The target is the bacterial sulfur carrier protein ThiS, and the binder is a nanobody, numbered sequentially along the chain as shown.

Target sequence: MIRVVINGEEQSLERPLTVAEYVASLPVNRRWVAVARNGEVVPRHRWHEILIEEGDVVEVVRMVGGGAPRDGTMVVESRGPDQPTGGERV

Starting binder sequence: QVQLQESGGGLVQPGGSLRLSCAASGSISSVNPMGWYRQAPGKQREPVAISLSGGIALYAEPVKGRFTISRDNAQNKVYLQMNSLKPEDTAVYYCWLQLGRNFYESWGQGTQVTVSS

This is the structural model for those sequences.
Amino acid sequence: MIRVVINGEEQSLERPLTVAEYVASLPVNRRWVAVARNGEVVPRHRWHEILIEEGDVVEVVRMVGGGAPRDGTMVVESRGPDQPTGGERV
Amino acid sequence: QVQLQESGGGLVQPGGSLRLSCAASGSISSVNPMGWYRQAPGKQREPVAISLSGGIALYAEPVKGRFTISRDNAQNKVYLQMNSLKPEDTAVYYCWLQLGRNFYESWGQGTQVTVSS
């Protein structure tokens, strides 16, 4: 059993899961989901190789609405937690 | 339990700027996704900008390079700096927060942004 934070909420998972496995367990259209882990975006092509593990902080954004992002994507501007960004200080 | 309060909307000419603010009250964490959606007349509500932890910002393509989302986790606020505004940006802008693994959402009441000569 592992303890994680998902969308600001502590919870326990029975075992480490890949991002792909975790998203598949959710009531979401995976086409309209973005995932960040420990302050870094997990690109969709890496969902099968990145594990959610003990102590991880995960954000799963379900983007809803009939005007969903064109071609199904929003554009990422920022970098991982080991690179400074203006948002961290403001 | 979380309430969202927007401010900063108004009427502005094309090319102008506005800064929207949203304050969250209640118990939230810096790792709850927070941001802005908008709904233009006759259209469905759509995401505009979403702030995640670690300084990550997601933008809808029509606003990339013109809008900047920022977050003040100490005060539970999120801001949207809107520059180079165009008539097609006219909409009601909603502050948005996503909670927990069940994707509960909290929405503000909306603030009108009107871009017109």
């Amino acid at each position: 059993m592992i303890r994680v934070v998902i969308n600001g909420e502590e919870q326990s998972l029975e075992r480490p899961l890949t991002v792909a496995e975790y998203v598949a367990s959710l009531p979401v259209n995976r086409r309209w989901v973005a995932v960040a882990r420990n302050g870094e975006v997990v690109p969709r092509h890496r969902w099968h190789e990145i594990l959610i593990e003990e102590g991880d902080v995960v954000e799963v954004v379900r983007m809803v609405g009939g005007g969903a992002p064109r071609d199904g994507t929003m554009v990422v501007e920022s970098r991982g937690p080991d690179q400074p960004t203006g948002g961290e200080r403001v | 339990q979380v309430q969202l309060q927007e401010s900063g909307g108004g009427l502005v000419q094309p090319g102008g700027s506005l800064r929207l603010s949203c304050a969250a009250s209640g118990s939230i964490s810096s790792v709850n996704p927070m941001g802005w959606y908008r709904q233009a007349p006759g259209k469905q509500r759509e995401p505009v900008a979403i702030s995640l932890s670690g300084g990550i910002a997601l933008y809808a393509e029509p606003v990339k390079g013109r809008f900047t989302i920022s977050r003040d986790n100490a005060q539970n606020k999120v801001y949207l700096q809107m520059n180079s505004l165009k008539p097609e940006d006219t909409a009601v802008y909603y502050c948005w927060l996503q909670l927990g693994r069940n994707f509960y959402e909290s929405w503000g009441q909306g603030t009108q942004v009107t871009v017109s000569s």

Everything said here about structure and binding is computed, from predicted complexes judged at their interface, and none of it has been measured.

The first step makes two edits in the binder's CDR2, L52K and G55S. Together they are best thought of as a large predicted downgrade to binding, and the working design stays as it is. Leu52 rests against Glu59 and Val61 of the target, while Gly55 only grazes Ser78. With both edits in place, the model no longer settles on a trustworthy arrangement of the two proteins, so no new contacts can be read. One possible reason is that lysine brings a charge to a spot where leucine covers the greasy Val61.

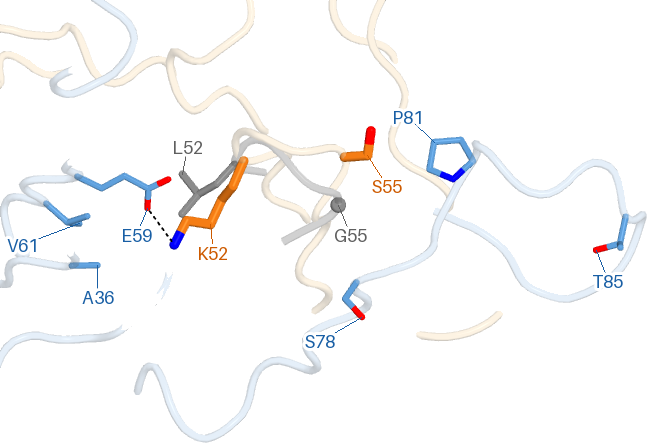
Close-up of L52K and G55S, with the old side chains gray, the new ones orange and the target's residues, among them Glu59, Val61 and Ser78, blue. Only one of the repeated predictions is pictured each time, with dashes for its possible hydrogen bonds; the text follows the consensus of the predictions, so the two can differ.

The next step combines S53R in CDR2 with G100N and R101S in CDR3. For this set the predicted affinity goes up, and all three edits are carried forward. Ser53 hydrogen-bonds to Glu59 of the target through both backbone and side chain; Arg53 keeps the backbone bond and lies against Val57 and Glu59. Gly100 pairs backbone to backbone with Asn7, whereas Asn100 reaches that residue's backbone with its side chain. Arg101 gives up a salt bridge with Glu9 and a hydrogen bond to Gln11, and Ser101 keeps only a hydrogen bond to Glu9. The contacts do not explain the gain, and the three edits cannot be told apart.

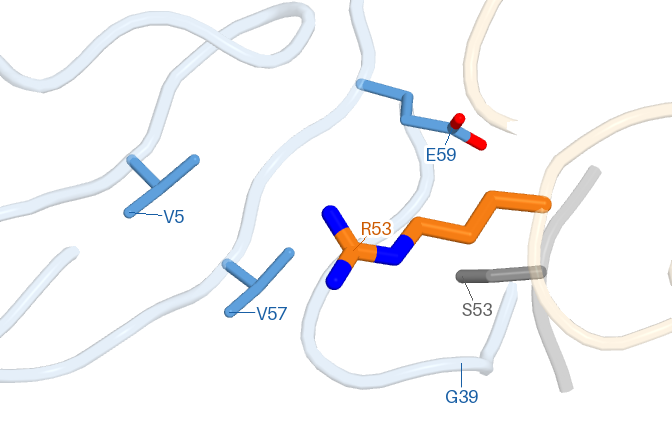
Close-up of S53R, with the target's Val5, Gly39, Val57 and Glu59.

The following step pairs A57T in CDR2 with Q98E in CDR3. As a variant of the working design, the double edit is predicted to be a weaker binder of the target, and it is set aside. Thr57 retains the backbone pairing that Ala57 makes with the target's Glu77 and adds side-chain hydrogen bonds to the same residue. Gln98 bonds to the backbone of Val60 and Arg62; Glu98 keeps the Arg62 bond, loses the one to Val60 and gains one to Asn7. On balance the contacts look no poorer, so they leave the result unexplained.

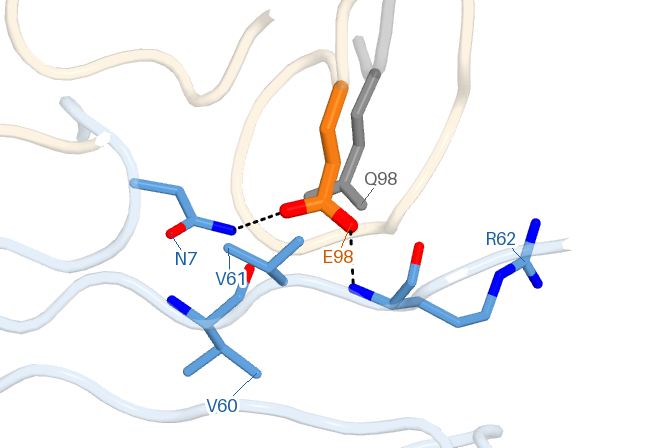
Close-up of Q98E, with the target's Asn7, Val60, Val61 and Arg62.

Next come Y59I, at the end of CDR2, and N100G, which returns CDR3 to its original glycine. Engineered into the working design, the pair is predicted to tighten binding to the target, and both edits are kept. Ile59 makes the same listed contacts as Tyr59, a backbone pairing with Val75 of the target and packing against Glu77. At position 100, the side-chain contacts of asparagine give way to backbone pairing between Gly100 and Asn7. Nearby, the binder's Val31 now pairs with Gly8 of the target. The recovered backbone pairing may contribute to the gain, though the step does not separate the two edits.

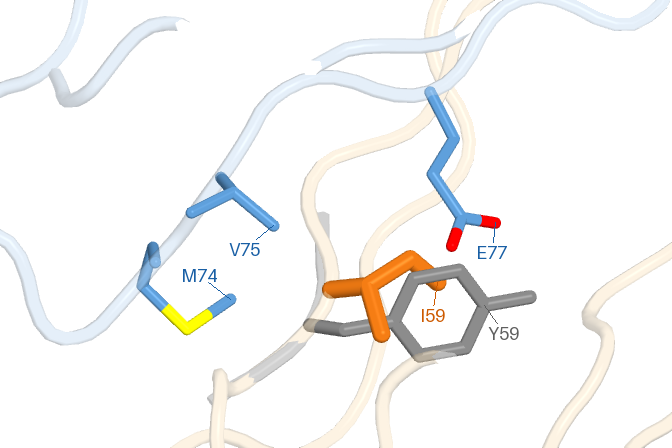
Close-up of Y59I, with the target's Met74, Val75 and Glu77.

The next step changes two CDR2 residues, I56L and I59Y. Adding them to the binder should make binding weaker, according to the prediction, so neither is retained. Ile56 sits against Glu40 and Ser78 of the target; Leu56 keeps Glu40 and swaps Ser78 for Val41 and Val76. Tyr59 makes the same contacts with Val75 and Glu77 as Ile59 does. Away from the edits, Val31 loses its backbone pairing with the target's Gly8. That loss may matter, but nothing at the edited positions themselves accounts for the decline.

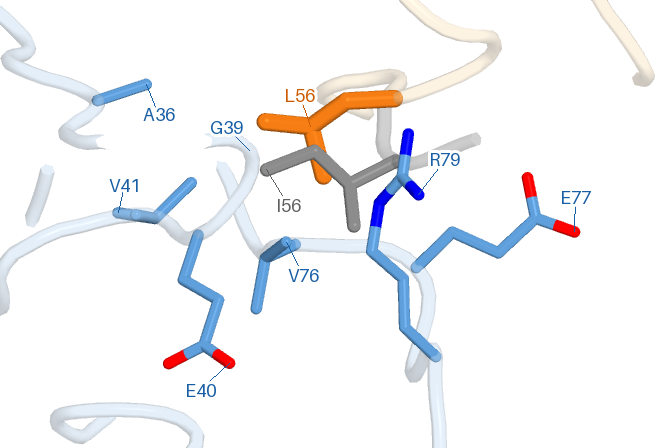
Close-up of I56L, with the target's Glu40, Val41, Val76 and neighboring residues.

L58G in CDR2 and E105G in CDR3 are introduced together in the following step. Their expected effect on affinity is strongly detrimental, and the working design is unchanged. Leu58 rests on the target's Val90, while Gly58 does no more than brush Met74, Val75 and Val76. Glu105 lies loosely near Arg62 and Val64, and Gly105 has no lasting contact with the target at all. A likely reason is that glycine has no side chain with which to cover the hydrophobic residues around position 58, though the loss of Glu105 could also play a part.

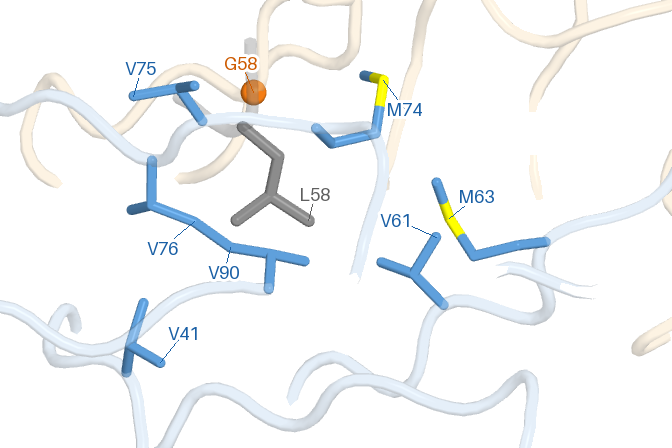
Close-up of L58G, with the target's Met74, Val75, Val76, Val90 and nearby residues.

The next step brings in G55A in CDR2 along with L99V and G100L in CDR3. Think of this trio as a predicted downgrade to binding; it is not carried forward. Gly55 pairs backbone to backbone with Arg79 of the target, and Ala55 merely comes close to it. Leu99 has only a light touch on Asn7, which Val99 loses. Leu100 keeps a backbone hydrogen bond to Asn7 and spreads over Asn7, Glu59 and Val61, but the paired backbone contact of Gly100 is gone. The new hydrophobic contact may not repay the lost backbone pairing.

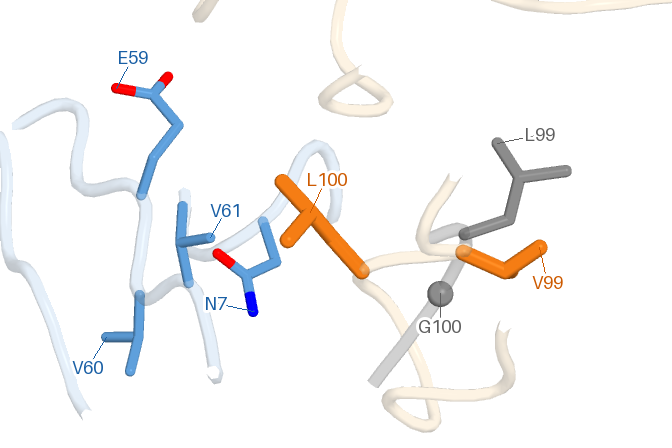
Close-up of G100L and L99V, with the old binder laid onto the new pose and the target's Asn7, Glu59, Val60 and Val61.

R53S in CDR2, which brings back the original serine, is now joined by F103L in CDR3. For this pair the predicted affinity goes up, and both edits enter the working design. Arg53 lies against Val57 of the target and bonds to Glu59 through its backbone; Ser53 keeps that bond and adds one from its side chain. Phe103 covers Leu26, Val28, Val60 and Arg62. The smaller Leu103 gives up the first two, stays on Val60 and Arg62, and hydrogen-bonds to Arg62 through its backbone. The extra polar contact with Glu59 may help, but the share owed to each edit is unknown.

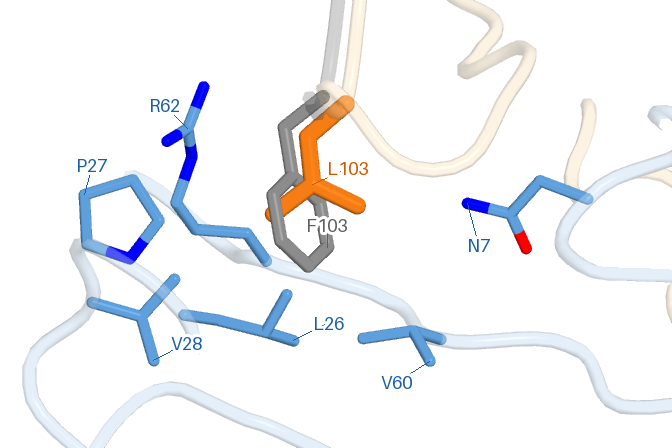
Close-up of F103L, with the target's Leu26, Val28, Val60, Arg62 and nearby residues.

The next step sets I56P in CDR2 beside L103I in CDR3. As a variant of the working design, this one is predicted to bind the target more weakly, and it is dropped. Pro56 leaves Glu40 and Ser78 of the target and rests on Gly39 instead. Ile103 keeps both the backbone bond to Arg62 and the contact with its side chain, but no longer covers Val60. The binder's framework residue Tyr37 also loses its hold on the target's Val64. The reduced coverage on both sides of the interface is a plausible cause.

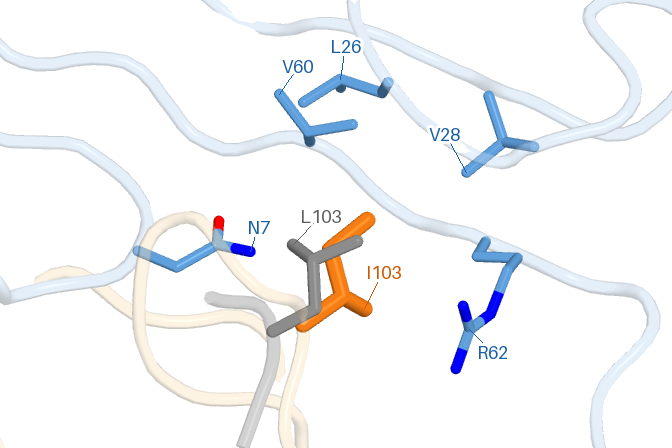
Close-up of L103I, with the target's Asn7, Leu26, Val28, Val60 and Arg62.

Three loops change at once in the following step: P33G in CDR1, S51R in CDR2 and G100D in CDR3. Engineered into the working design, they are predicted to loosen binding to the target severely, and none is kept. Pro33 sits on Asn7, Glu59 and Val61 of the target, Ser51 lightly touches Glu59, and Gly100 pairs with the backbone of Asn7. After the edits the model offers no arrangement that can be trusted, so the fate of each contact is unknown. Replacing proline with glycine does remove a side chain that covers Val61, which may be one contribution.

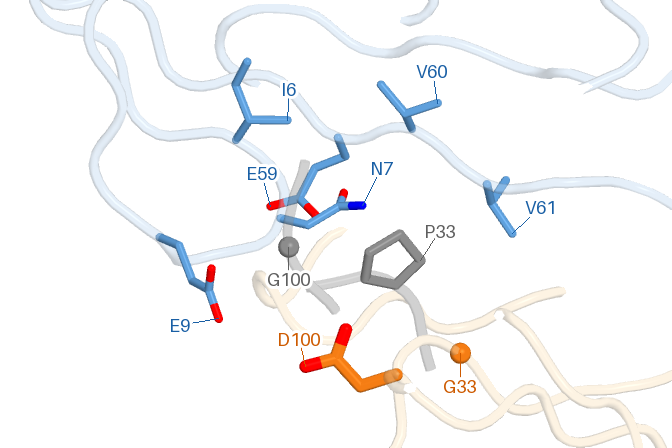
Close-up of P33G and G100D, with the target's Asn7, Glu9, Glu59, Val61 and nearby residues.

The next step alters three CDR2 positions: L52I, G55F and L58F. Adding them to the binder should make binding much weaker by the model's reckoning, and the working design stands. Here the edited residues gain contacts. Ile52 reaches Ala34, Val35, Ala36, Glu59 and Val61 of the target; Phe55 covers Val41, Glu77, Ser78 and Gly87; and Phe58 spreads from Met63 to Met74. The whole binder shifts, however, and contacts such as that of Pro47 with Met74 are lost. The bulk of two added phenylalanines may be what forces the original fit apart.

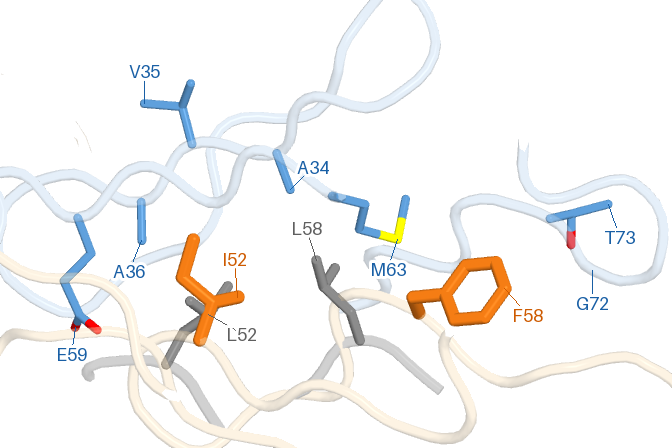
Close-up of L58F and L52I, with the target's Ala34, Val35, Ala36, Glu59, Met63, Gly72 and Thr73.

I59Y in CDR2 and S101R in CDR3 each restore a residue of the starting binder in the next step. The effect expected on affinity is detrimental, and the edits are not adopted. Tyr59 again matches the contacts of Ile59 with Val75 and Glu77 of the target. Ser101 touches Ile6 and Gln11 and hydrogen-bonds to Glu9 and Gln11; Arg101 keeps the packing and the backbone bond to Glu9 but loses the side-chain bonds. Arginine's charge could in principle suit Glu9, yet no salt bridge between them appears in this model. The lost hydrogen bonds may explain part of the decline.

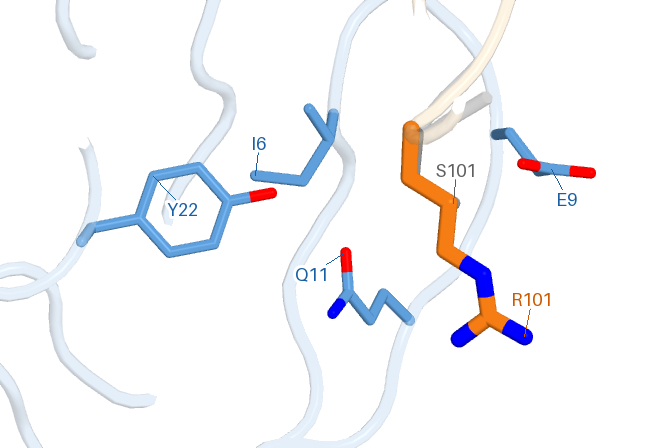
Close-up of S101R, with the target's Ile6, Glu9, Gln11 and Tyr22.

The following step joins N32D in CDR1 to L58I in CDR2. Think of the pair as a large predicted downgrade to binding, with the working design left alone. Asn32 sits on Asn7 of the target and bonds to Glu59 through its backbone, while Asp32 holds no steady contact. Ile58 still rests on Met74, just as Leu58 does. Since aspartate carries the same negative charge as Glu59, repulsion may push this part of CDR1 away, and Val31 loses its pairing with Gly8 as well.

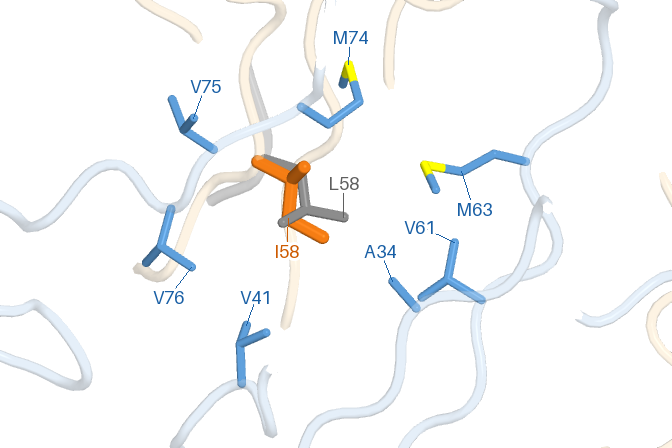
Close-up of L58I, with the target's Met63, Met74, Val75, Val76 and nearby residues.

V31Y in CDR1, I56Y in CDR2 and S101K in CDR3 arrive together next. For this set the predicted affinity goes down, and the edits are discarded. Tyr31 stays on Val57 of the target but loses the backbone pairing with Gly8. Tyr56 keeps Glu40 and Ser78 and also covers Val41 and Val76. Lys101 holds its place against Ile6, Glu9 and Gln11, without the side-chain hydrogen bonds of Ser101. The gains at position 56 evidently do not offset the rest, and the lost pairing and hydrogen bonds are possible reasons.

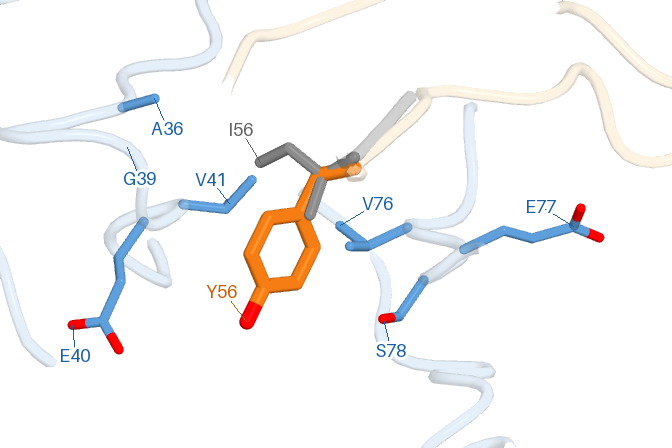
Close-up of I56Y, with the target's Glu40, Val41, Val76, Ser78 and nearby residues.

The next step edits CDR3 twice, with G100A and L103V. As a variant of the working design, the result is predicted to be a far weaker binder of the target, so neither edit stays. Ala100 only skims Ile6, Asn7 and Glu9, and the backbone pairing of Gly100 with Asn7 disappears. Val103 still meets Arg62, but loses Val60 and the backbone bond. A new salt bridge between the binder's Glu105 and Arg62 does not make up for this. Valine's shorter side chain may simply cover too little.

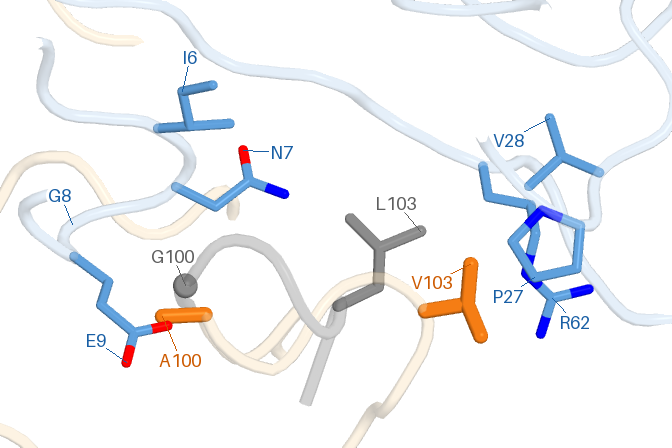
Close-up of L103V and G100A, with the target's Ile6, Asn7, Glu9, Arg62 and nearby residues.

P33Y in CDR1 and W96V in CDR3 form the following step. Engineered into the working design, they are predicted to loosen binding to the target greatly, and the design does not change. Pro33 touches Asn7, Glu59 and Val61, whereas Tyr33 keeps only Val61. Trp96 also lies on Val61, and Val96 just grazes Val64. Valine is much smaller than tryptophan, so a hydrophobic patch of the target is probably left less well covered, though the change at position 33 may weigh as much.

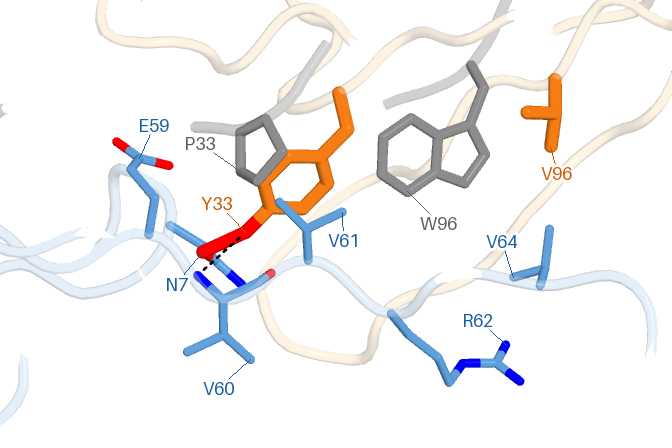
Close-up of P33Y and W96V, with the target's Asn7, Glu59, Val61, Val64 and nearby residues.

The next step consists of G54N in CDR2 and L99P in CDR3. Adding both to the binder should make binding much weaker, as the model sees it, and they are left out. Asn54 sits more firmly on Gly39 of the target than Gly54 does. Pro99 gives up the faint touch of Leu99 on Asn7. These local changes are too small to explain a large effect. Proline restricts the backbone, so it may disturb the shape of CDR3, and the binder's Ser29 and Val31 both lose their contacts with Gly8.

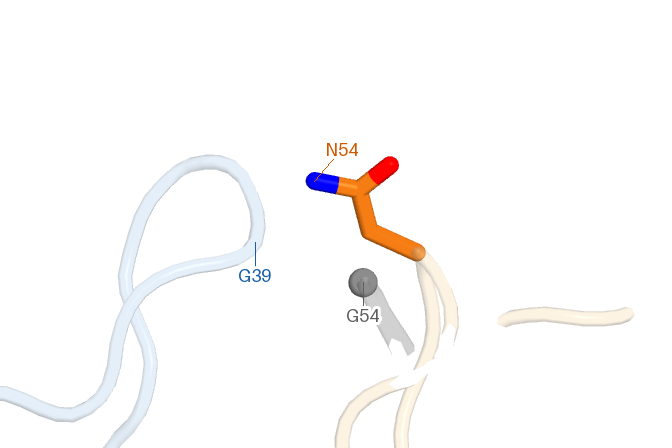
Close-up of G54N, with the target's Gly39.

V31Y in CDR1 returns in the following step, this time with A57E in CDR2. The expected effect on affinity is detrimental, and the working design is retained. Tyr31 here keeps both the pairing with Gly8 of the target and the contact with Val57. Glu57 preserves the backbone pairing with Glu77, but places one negative side chain near another, which may be unfavorable. Asn32 also trades its backbone bond with Glu59 for a side-chain bond to the backbone of Asn7.

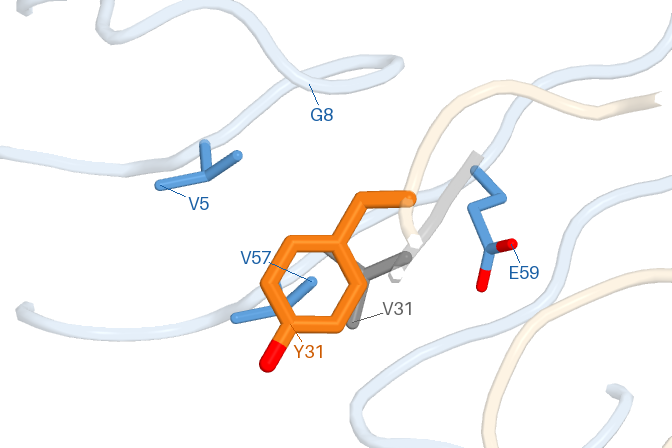
Close-up of V31Y, with the target's Val5, Gly8, Val57 and Glu59.

The next step makes one edit in each loop: N32H, G55A and G100D. Think of them together as a large predicted downgrade to binding; they are rejected. His32 barely meets Asn7 and loses the backbone bond to Glu59. Ala55 keeps its pairing with Arg79 of the target and even gains contact with Arg79 and Gly80. Asp100 retains a backbone hydrogen bond to Asn7, but not the full pairing. Its negative charge, close to the target's Glu9, may add to the cost.

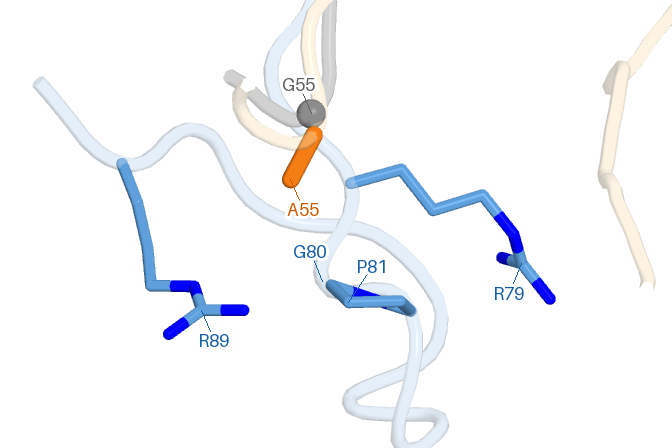
Close-up of G55A, with the target's Arg79, Gly80, Pro81 and Arg89.

The best design overall is therefore the one that took in R53S and F103L. It differs from the starting binder by Y59I, R101S and F103L, and is predicted to bind far better.

Final binder sequence: QVQLQESGGGLVQPGGSLRLSCAASGSISSVNPMGWYRQAPGKQREPVAISLSGGIALIAEPVKGRFTISRDNAQNKVYLQMNSLKPEDTAVYYCWLQLGSNLYESWGQGTQVTVSS

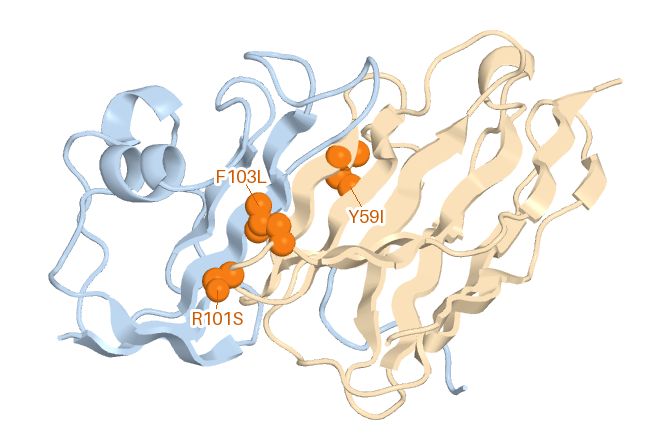
The whole final complex, with the target pale blue, the binder pale orange and the side chains that differ from the start shown as orange spheres.

What this target wants from a binder can be stated only as what the predictions favor, and with caution, because every step combines edits. They favor hydrophobic side chains over the target's Val60, Val61 and Met74: Pro33, Leu52, Leu58, Trp96 and Leu103. Leucine seems best placed at 103, where phenylalanine, isoleucine and valine all belong to the weaker side of a comparison. At 58, glycine, phenylalanine and isoleucine each accompany a large loss, so neither an empty space nor extra bulk looks welcome.

They also favor backbone pairing along the target's exposed edges, by Val31 with Gly8, Gly55 with Arg79, Ala57 with Glu77, Ile59 with Val75 and Gly100 with Asn7. Glycine looks safest at 55 and 100, although Asn100 did once arrive as part of an improvement. Isoleucine at 59 has the steadiest support: it enters with a gain, and both returns to tyrosine come with losses, for reasons the contacts do not reveal.

Near Glu9 and Gln11, a small polar serine at 101 is preferred to arginine or lysine, despite the target's negative charge. Position 53 is less clear, since serine and arginine each take part in a gain. Asn32 is best left alone, and new negative charge at 32, 57, 98 or 100 is best avoided, as each such edit falls in a step predicted to weaken binding.